A protein surface crowded with arginines poses an awkward chemical problem. Each one is positively charged, flexible and comfortable in water, so a binder must offer something in return for holding it still, whether an opposite charge, a hydrogen bond or a surface to lie against. The site here was such a patch, on a bacterial archease domain-containing protein, and the binder was a nanobody. All the structures and outcomes that follow were computed, and none was tested in the laboratory.

The target sequence was: MKPRGYRLLPHTADIRLEVRGQDLAGLFATSVTSLFSLLTDRRRVRAAETRTLEVSGRDLEDRLFLLLREALLLFTVDRFLVRSARGKMNRSGVRVEVRGEAFDASRHHAFREIKAVTAHGMVVERIPGGFAARYVIDV

The starting nanobody was: EVKLVESGGGLVQPGGSLRLSCAASGSTISDFLMGWYRQTPGKQRDLVADIDDGDGTKYGDSVKGRFTISRDNTKNTVYLQMNSLKPEDTAVYYCYGIDDDARDYWGQGTQVTVSS

A model of the two together, with the target as the first chain:
Amino acid sequence: MKPRGYRLLPHTADIRLEVRGQDLAGLFATSVTSLFSLLTDRRRVRAAETRTLEVSGRDLEDRLFLLLREALLLFTVDRFLVRSARGKMNRSGVRVEVRGEAFDASRHHAFREIKAVTAHGMVVERIPGGFAARYVIDV
Amino acid sequence: EVKLVESGGGLVQPGGSLRLSCAASGSTISDFLMGWYRQTPGKQRDLVADIDDGDGTKYGDSVKGRFTISRDNTKNTVYLQMNSLKPEDTAVYYCYGIDDDARDYWGQGTQVTVSS
């Protein structure tokens, strides 16, 4: 498995994935871009606008869940597609800057509907070479 | 590190043809979205054509039917065949690539001049 990136895990109905990063900031940023890779071909998304996602949470799993929920709302509410992301951690939260653009049906194709990120069973753990997260995306 | 090098530019008469090549090194491009942009002085870069890893293509409106993008993954190279060239096609042409993590890479550009 690459030290940074994601892969799909076996699941019967929804999408279960594992995301990795070399540090926590990279793990959270890659979790956001992985979500948008499930939605669209990010290569066709221009890095025209910047948005900031900032969440606070008690532990790493809570922060990741809240971050991914906010990231999903960028698309479902604002129709914003993420091309790239960069994260910074602090004591009680995480800040992720995303670059992207508004959805444009002449240039973008949505692969699927994502209904939610599932908080139950979400794991963030240290692994050799960095961190991993595993969770389920409800489609 | 991925490096893109363009070749094949030059001076050509209206109605003529040119073939641009973009050779990639530092990574294979089989999974990349590859393409060409062009820029005239004082203007922004405009999409000319791109081709994805499934050979899906897109073209700028002003070049549809005249230009053809293709790729040869065994040579790690992308081509732009430019036919029926017009003076308004005069520009610097940049090779462009986007990897599977949506990181972009640019060549240094090659001048195409269409003039009688």
């Amino acid at each position: 498995m690459k030290p940074r990136g994601y892969r799909l895990l076996p699941h019967t109905a929804d999408i279960r994935l594992e995301v990795r990063g070399q540090d926590l900031a990279g793990l959270f940023a890659t979790s956001v871009t992985s979500l948008f890779s499930l939605l669209t071909d990010r290569r066709r998304v221009r890095a025209a606008e910047t948005r900031t996602l900032e969440v606070s949470g008690r532990d790493l799993e809570d922060r990741l869940f809240l971050l991914l929920r906010e990231a999903l709302l960028l698309f479902t509410v604002d129709r914003f597609l993420v091309r790239s992301a960069r994260g910074k951690m602090n004591r009680s939260g995480v800040r992720v800057e995303v670059r992207g653009e508004a959805f444009d049906a002449s240039r973008h194709h949505a692969f699927r509907e994502i209904k939610a990120v599932t908080a139950h069973g979400m794991v963030v753990e240290r692994i050799p070479g960095g961190f991993a997260a595993r969770y389920v995306i409800d489609v | 590190e991925v490096k893109l090098v363009e070749s094949g530019g030059g001076l050509v008469q209206p109605g003529g043809s040119l073939r641009l090549s973009c050779a990639a090194s530092g990574s294979t491009i089989s999974d990349f979205l590859m393409g060409w942009y062009r820029q005239t002085p004082g203007k922004q870069r405009d999409l000319v054509a791109d081709i994805d890893d499934g050979d899906g293509t897109k073209y700028g409106d002003s070049v549809k039917g005249r230009f053809t993008i293709s790729r040869d993954n065994t040579k790690n190279t992308v081509y732009l065949q430019m036919n029926s060239l017009k003076p308004e096609d005069t520009a610097v042409y940049y090779c462009y690539g986007i990897d599977d993590d949506a990181r972009d890479y640019w060549g240094q550009g090659t001048q195409v001049t269409v003039s009688s």

Residues are numbered sequentially along each chain, without an antibody numbering scheme. In the starting model, the nanobody's CDR2 loop formed salt bridges from D50 and D52 to target R44, and from D53 to target R43. In CDR1, L33 lay against both arginines. In CDR3, I98 rested on target R43, A102 met target R42 and R83, and three aspartates paired with target K2, R4, R42 and R83. This nanobody was the initial working design, the one from which each variant was made and against which it was judged.

The first variant was D50F/D99K/D104W. Binder D50 and D104 had formed salt bridges with target R44 and R83 respectively, while D99 had only grazed target R43. It was predicted to bind much more weakly, and the model could not place it reliably. Removing three negative charges and adding a positive one probably suited this basic surface poorly, though no single change could be blamed.

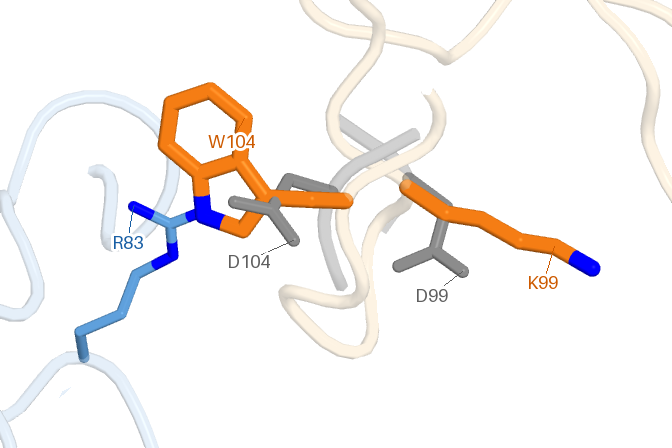
D104W and D99K are laid onto the earlier pose with target R83, with old side chains in gray, new ones in orange and target residues in blue. These views use one predicted model apiece and draw its polar contacts as dashes; the description keeps to bonds found in a majority of the models.

Next came G56S/K58R/A102V. In CDR2, G56 had brushed target R44 and K58 had leaned on it, while A102 in CDR3 had contacted target R42 and R83. This variant was predicted to bind more tightly and became the working design. S56 now hydrogen-bonded to target R44, and R58 to the backbone of target R44 and R107. V102 added contact with target R43, although its backbone hydrogen bond to R83 was gone. Binder D101 also lost its salt bridge to target R42, and binder R103 no longer sat near the like charge of target R4. The new bonds and packing plausibly outweighed the losses.

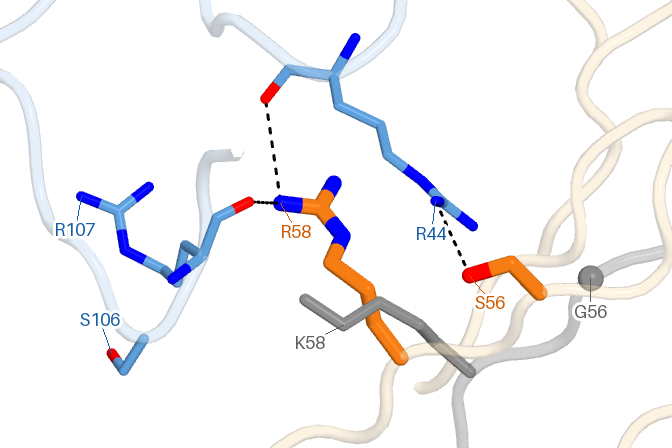
K58R and G56S are shown with target R44, S106 and R107.

F32L changed a CDR1 residue at the very edge of target R43. Tighter binding was predicted, and the change was kept. The leucine made no more contact than the phenylalanine had, but binder D100 gained a salt bridge to target R43, which in turn lost its contacts with binder V102 and the backbone of binder D31. Any benefit therefore seemed indirect, perhaps arising from how the loops settled around that arginine.

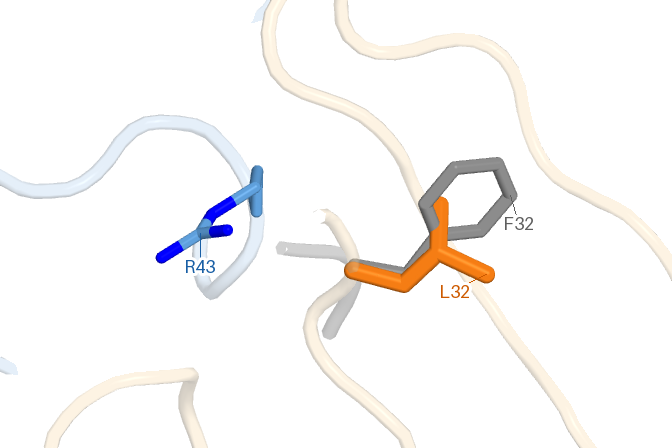
F32L is shown with target R43.

L32W then replaced that marginally contacting leucine with a large aromatic residue. The variant was predicted to bind more weakly. Tryptophan also hardly reached target R43, and the surrounding contacts reverted: those of binder D31 and V102 returned, and the D100 salt bridge disappeared. Both aromatic residues thus gave the same pattern, suggesting that a smaller side chain suited this position.

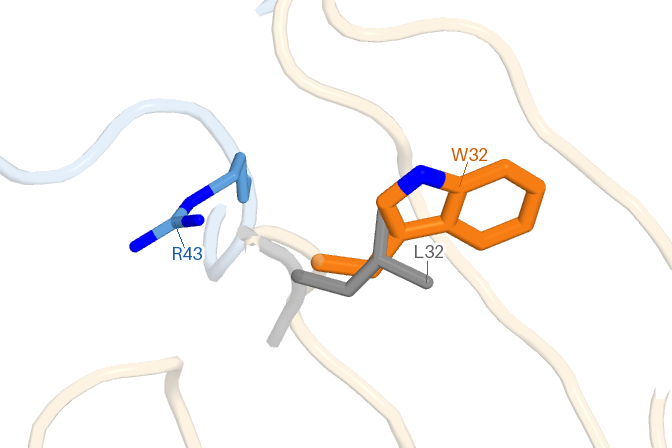
L32W is shown beside target R43.

D50G/I51A/D52K altered three consecutive CDR2 residues. Both aspartates had paired with target R44, with D52 also close to the like charge of target D41, while I51 had scarcely met R44. Predicted binding was far weaker, with no dependable pose. The likeliest explanation was that target R44 had lost both acidic partners and faced a lysine instead.

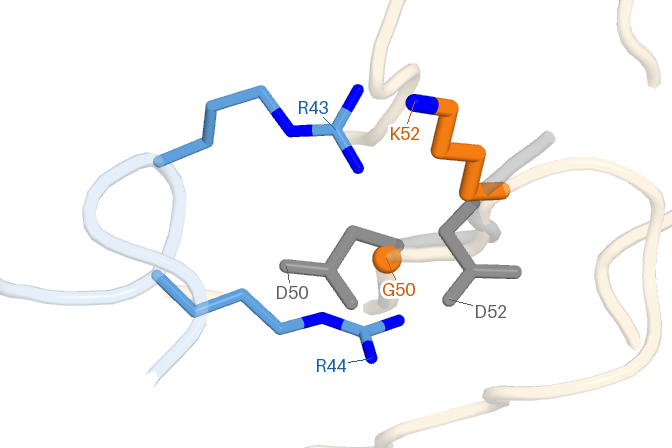
D52K and D50G are superimposed on the earlier pose with target R43 and R44.

R58K restored the original lysine where the binder's arginine had lain along target R44 and hydrogen-bonded to the backbone of target R107. This variant was predicted to bind more weakly. Lysine touched both target residues but made no such hydrogen bond. Since the charge was unchanged, the comparison pointed to arginine's guanidinium group, whose several hydrogen-bond donors can reach backbone oxygens even among other positive charges.

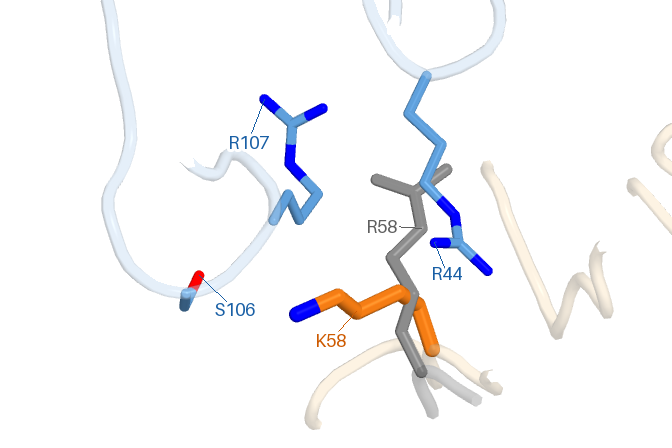
R58K is shown with target R44, S106 and R107.

R58P exchanged the same arginine, with its contacts to target R44 and R107, for proline. Much weaker binding was predicted. Proline only skimmed target S106, and two further links vanished: the salt bridge from binder D53 to target R43 and the backbone hydrogen bond from binder S56 to target R44. Proline restricts the backbone and lacks an amide hydrogen, so it may have disturbed CDR2 more widely than lysine did.

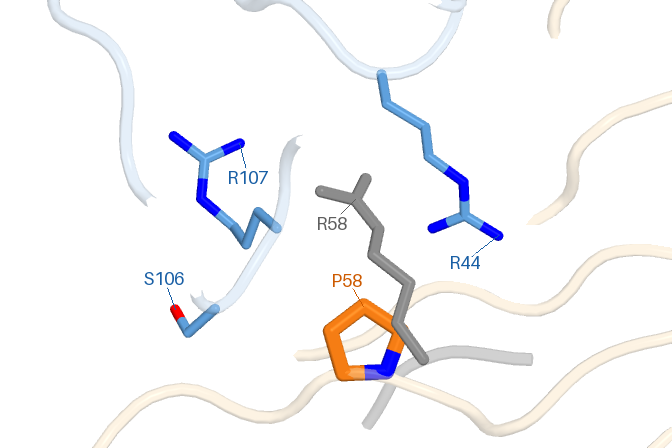
R58P is drawn with target R44, S106 and R107.

In L33I/I51H/I98L, the old L33 had packed against target R43 and R44, I98 had rested on R43, and I51 had been peripheral to R44. The variant was predicted to bind far more weakly and had no reliable placement. Leucine and isoleucine differ only in where they branch, so the packing may have been sensitive to shape, but histidine at position 51 could equally have unsettled the nanobody.

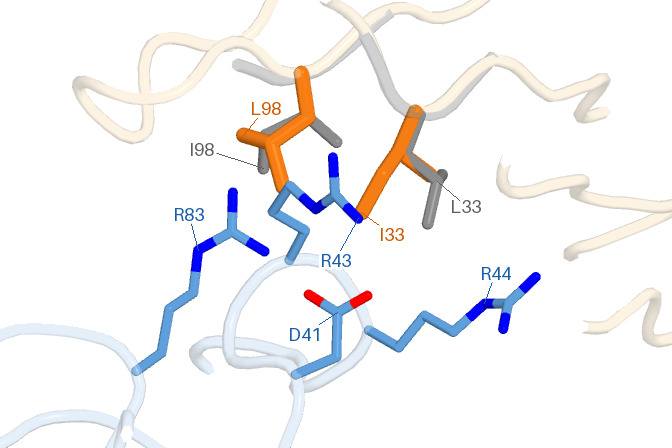
L33I and I98L are laid onto the earlier pose with target D41, R43, R44 and R83.

D52E/I98E/V102Q lengthened an acidic partner of target R44 and replaced two nonpolar CDR3 residues, I98 against target R43 and V102 against target R42 and R83. Binding was predicted to be much weaker, and no convincing complex emerged. Extra negative charge was evidently not enough. Arginine also has a hydrocarbon stem and flat faces, and the polar replacements may have supported these poorly.

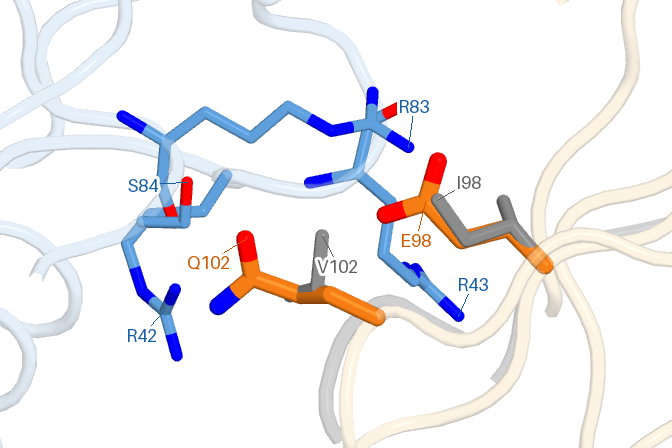
V102Q and I98E are overlaid on the earlier pose with target R42, R43, R83 and S84.

L33Y/Y96Q/I98W put aromatic rings at two positions that had packed against target R43, and replaced Y96, which had lightly touched target R43 and R83. This variant was predicted to bind much more weakly. Its pose was too uncertain to interpret, though the rings may have crowded the space occupied by the target's arginines.

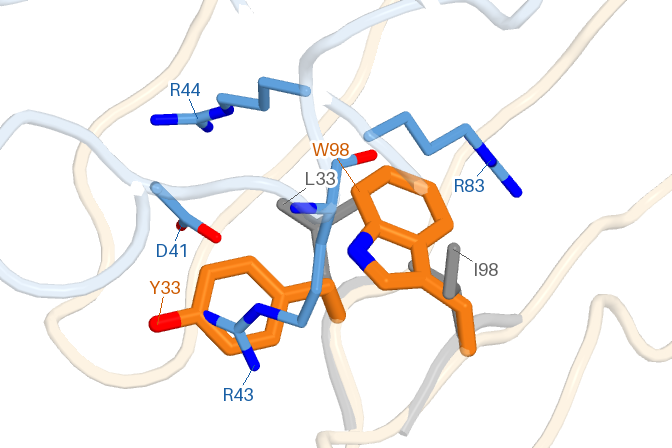
L33Y and I98W are placed on the earlier pose with target D41, R43, R44 and R83.

D55G/I98V/D104S changed a CDR2 aspartate with no lasting target contact, the isoleucine against target R43, and the aspartate paired with target R83. It was predicted to bind more tightly and became the working design. V98 still rested on target R43, and S104 hydrogen-bonded to target R83. Target R43 regained contact with binder V102 and lost its salt bridge to binder D100. The framework also joined in, with binder Y37 lying against target R46 and binder R45 making a backbone hydrogen bond to it. Smaller side chains may have let the nanobody settle into a broader interface, although the three changes were not separated.

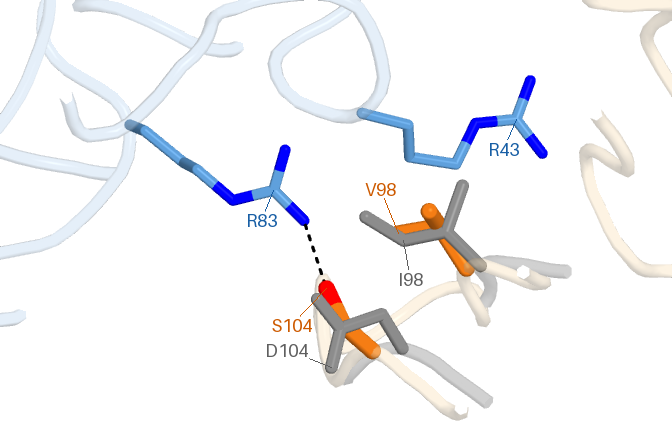
I98V and D104S are shown with target R43 and R83.

L33D placed an acid where leucine had lain against target R43 and R44. Far weaker binding was predicted, and the model found no trustworthy pose. Because this change came alone, it showed that position 33 mattered in its own right. The two arginines apparently needed leucine's nonpolar surface more than another opposite charge.

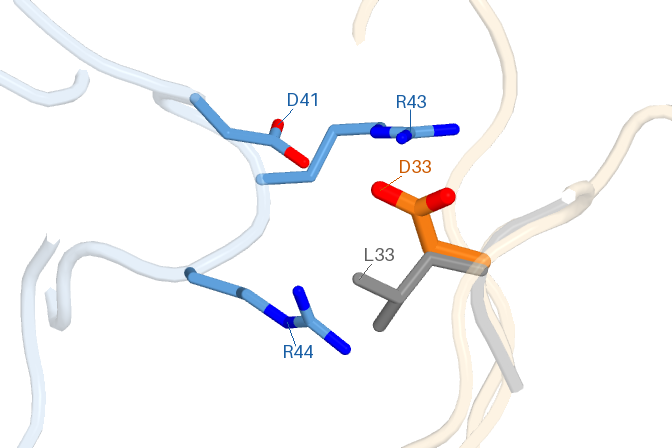
L33D is laid onto the earlier pose with target D41, R43 and R44.

L33I/I51R/D53G changed that same leucine, along with I51 at the fringe of target R44 and D53, the salt-bridge partner of target R43. The variant was predicted to bind much more weakly, with its position unresolved. Altered packing, added positive charge and the missing acid could each have contributed.

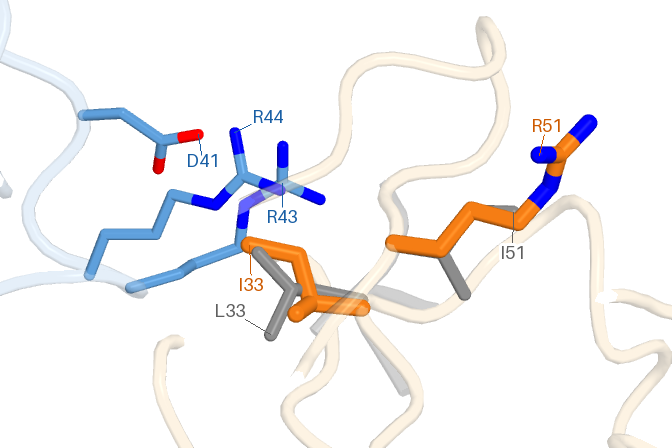
L33I and I51R are shown with target D41, R43 and R44.

D52T removed an aspartate that had paired with target R44 while sitting near target D41. Predicted binding was weaker. Threonine made only glancing contact with target D41, R43 and R44, although binder S56 gained a hydrogen bond to R44. The salt bridge seemed to be worth more than that bond and any relief from repulsion between the two acids.

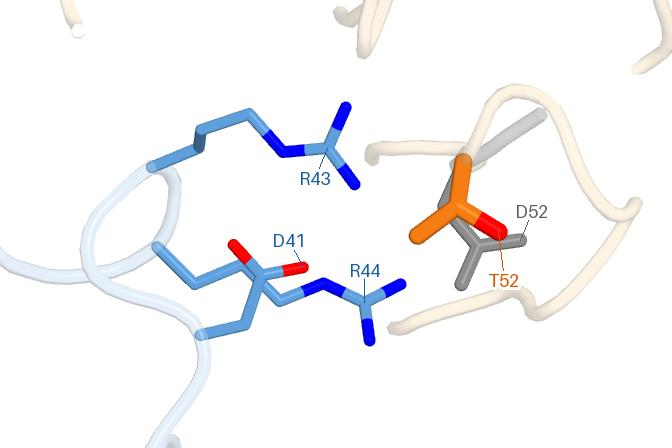
D52T is shown with target D41, R43 and R44.

In L33R/I51E/R58W, the old L33 had supported target R43 and R44, I51 had grazed R44, and R58 had hydrogen-bonded to the backbone of target R44 and R107. The prediction was for much weaker binding, without a credible pose. A positive charge beside two target arginines and the loss of the guanidinium group at position 58 were both plausible causes.

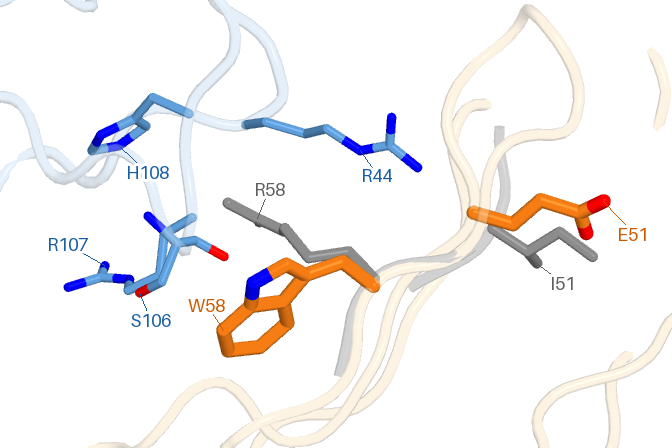
R58W and I51E are superimposed on the earlier pose with target R44, S106, R107 and H108.

I51V/R58S/S104H shortened the peripheral I51 and the backbone-binding R58, and replaced the serine hydrogen-bonded to target R83. This variant was predicted to bind far more weakly and could not be placed with confidence. Serine was probably too short to do the work of binder R58, and histidine may have been too bulky beside target R83.

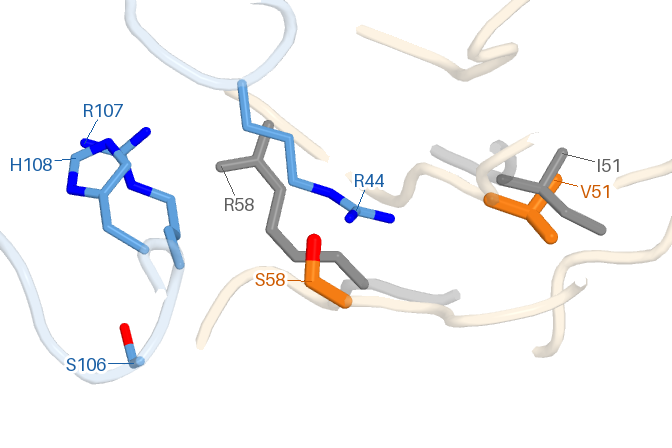
R58S and I51V are shown with target R44, S106, R107 and H108.

D52T/D99S/D101N neutralized three binder acids. D52 had paired with target R44, D99 had brushed target R43, and D101 had by now paired with target K2. Weaker binding was predicted. T52 and S99 made only faint contacts and N101 had no consistent one, while binder S56 gained a hydrogen bond to target R44 and binder D100 a salt bridge to target R43. D52T alone had also weakened predicted binding, so the effect of the other changes remained unclear.

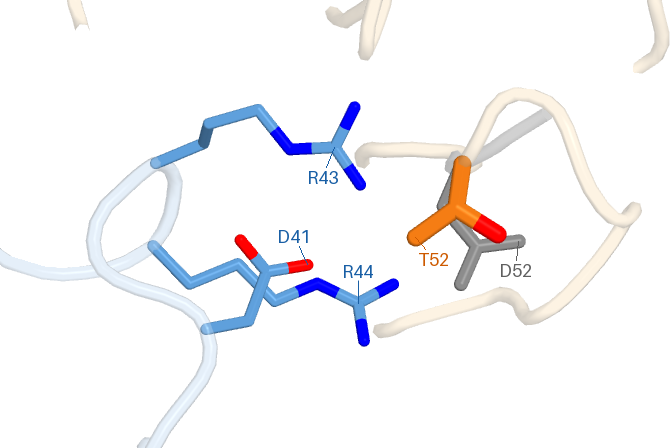
D52T is drawn with target D41, R43 and R44.

Y96L replaced a tyrosine at the base of CDR3 that no longer made regular contact with the target. Predicted binding was essentially unchanged, and the working design kept its tyrosine. Leucine likewise stayed clear of the target. The contacts from binder Y37 and R45 to target R46 disappeared, which suggested that they contributed little.

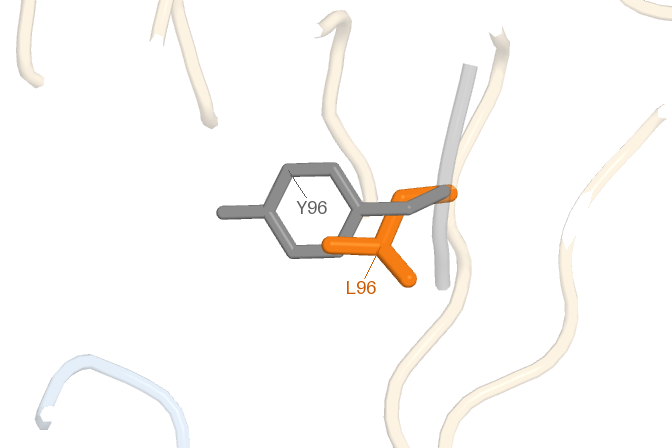
Y96L is shown with no target residue close enough to be drawn.

The best design overall carried F32L/D55G/G56S/K58R/I98V/A102V/D104S. It was predicted to bind much more tightly than the starting nanobody, although confidence in its modelled interface was only moderate.

Its sequence was: EVKLVESGGGLVQPGGSLRLSCAASGSTISDLLMGWYRQTPGKQRDLVADIDDGGSTRYGDSVKGRFTISRDNTKNTVYLQMNSLKPEDTAVYYCYGVDDDVRSYWGQGTQVTVSS

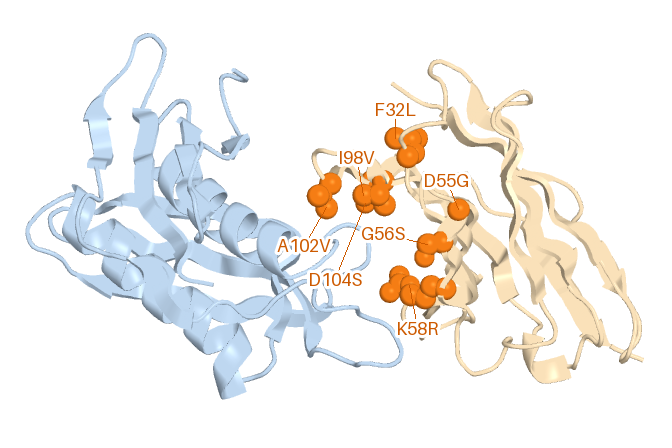
The whole final complex is shown with the target in pale blue, the binder in pale orange and the side chains that differ from the start as orange spheres.

The predictions favored a binder that surrounded target R43 and R44 with both charge and nonpolar surface. Aspartates at binder positions 50, 52 and 53 supplied the salt bridges, though only D52 was tested alone. Leucine at 33 supported both arginines, and arginine at 58 reached target backbone that lysine and proline did not. Leucine was preferred to an aromatic residue at 32. Valines at 98 and 102 for packing, and serines at 56 and 104 for hydrogen bonds, belonged to favorable combinations whose individual contributions stayed unresolved.

The predictions argued against replacing binder L33 or R58, or stripping the acids that faced target R43 and R44. Combinations that put a bulky or charged residue at binder position 98 also fared poorly. Even on this strongly positive surface, negative charge was favored only in particular places, and never at the expense of the nonpolar side chains against which the arginines lay.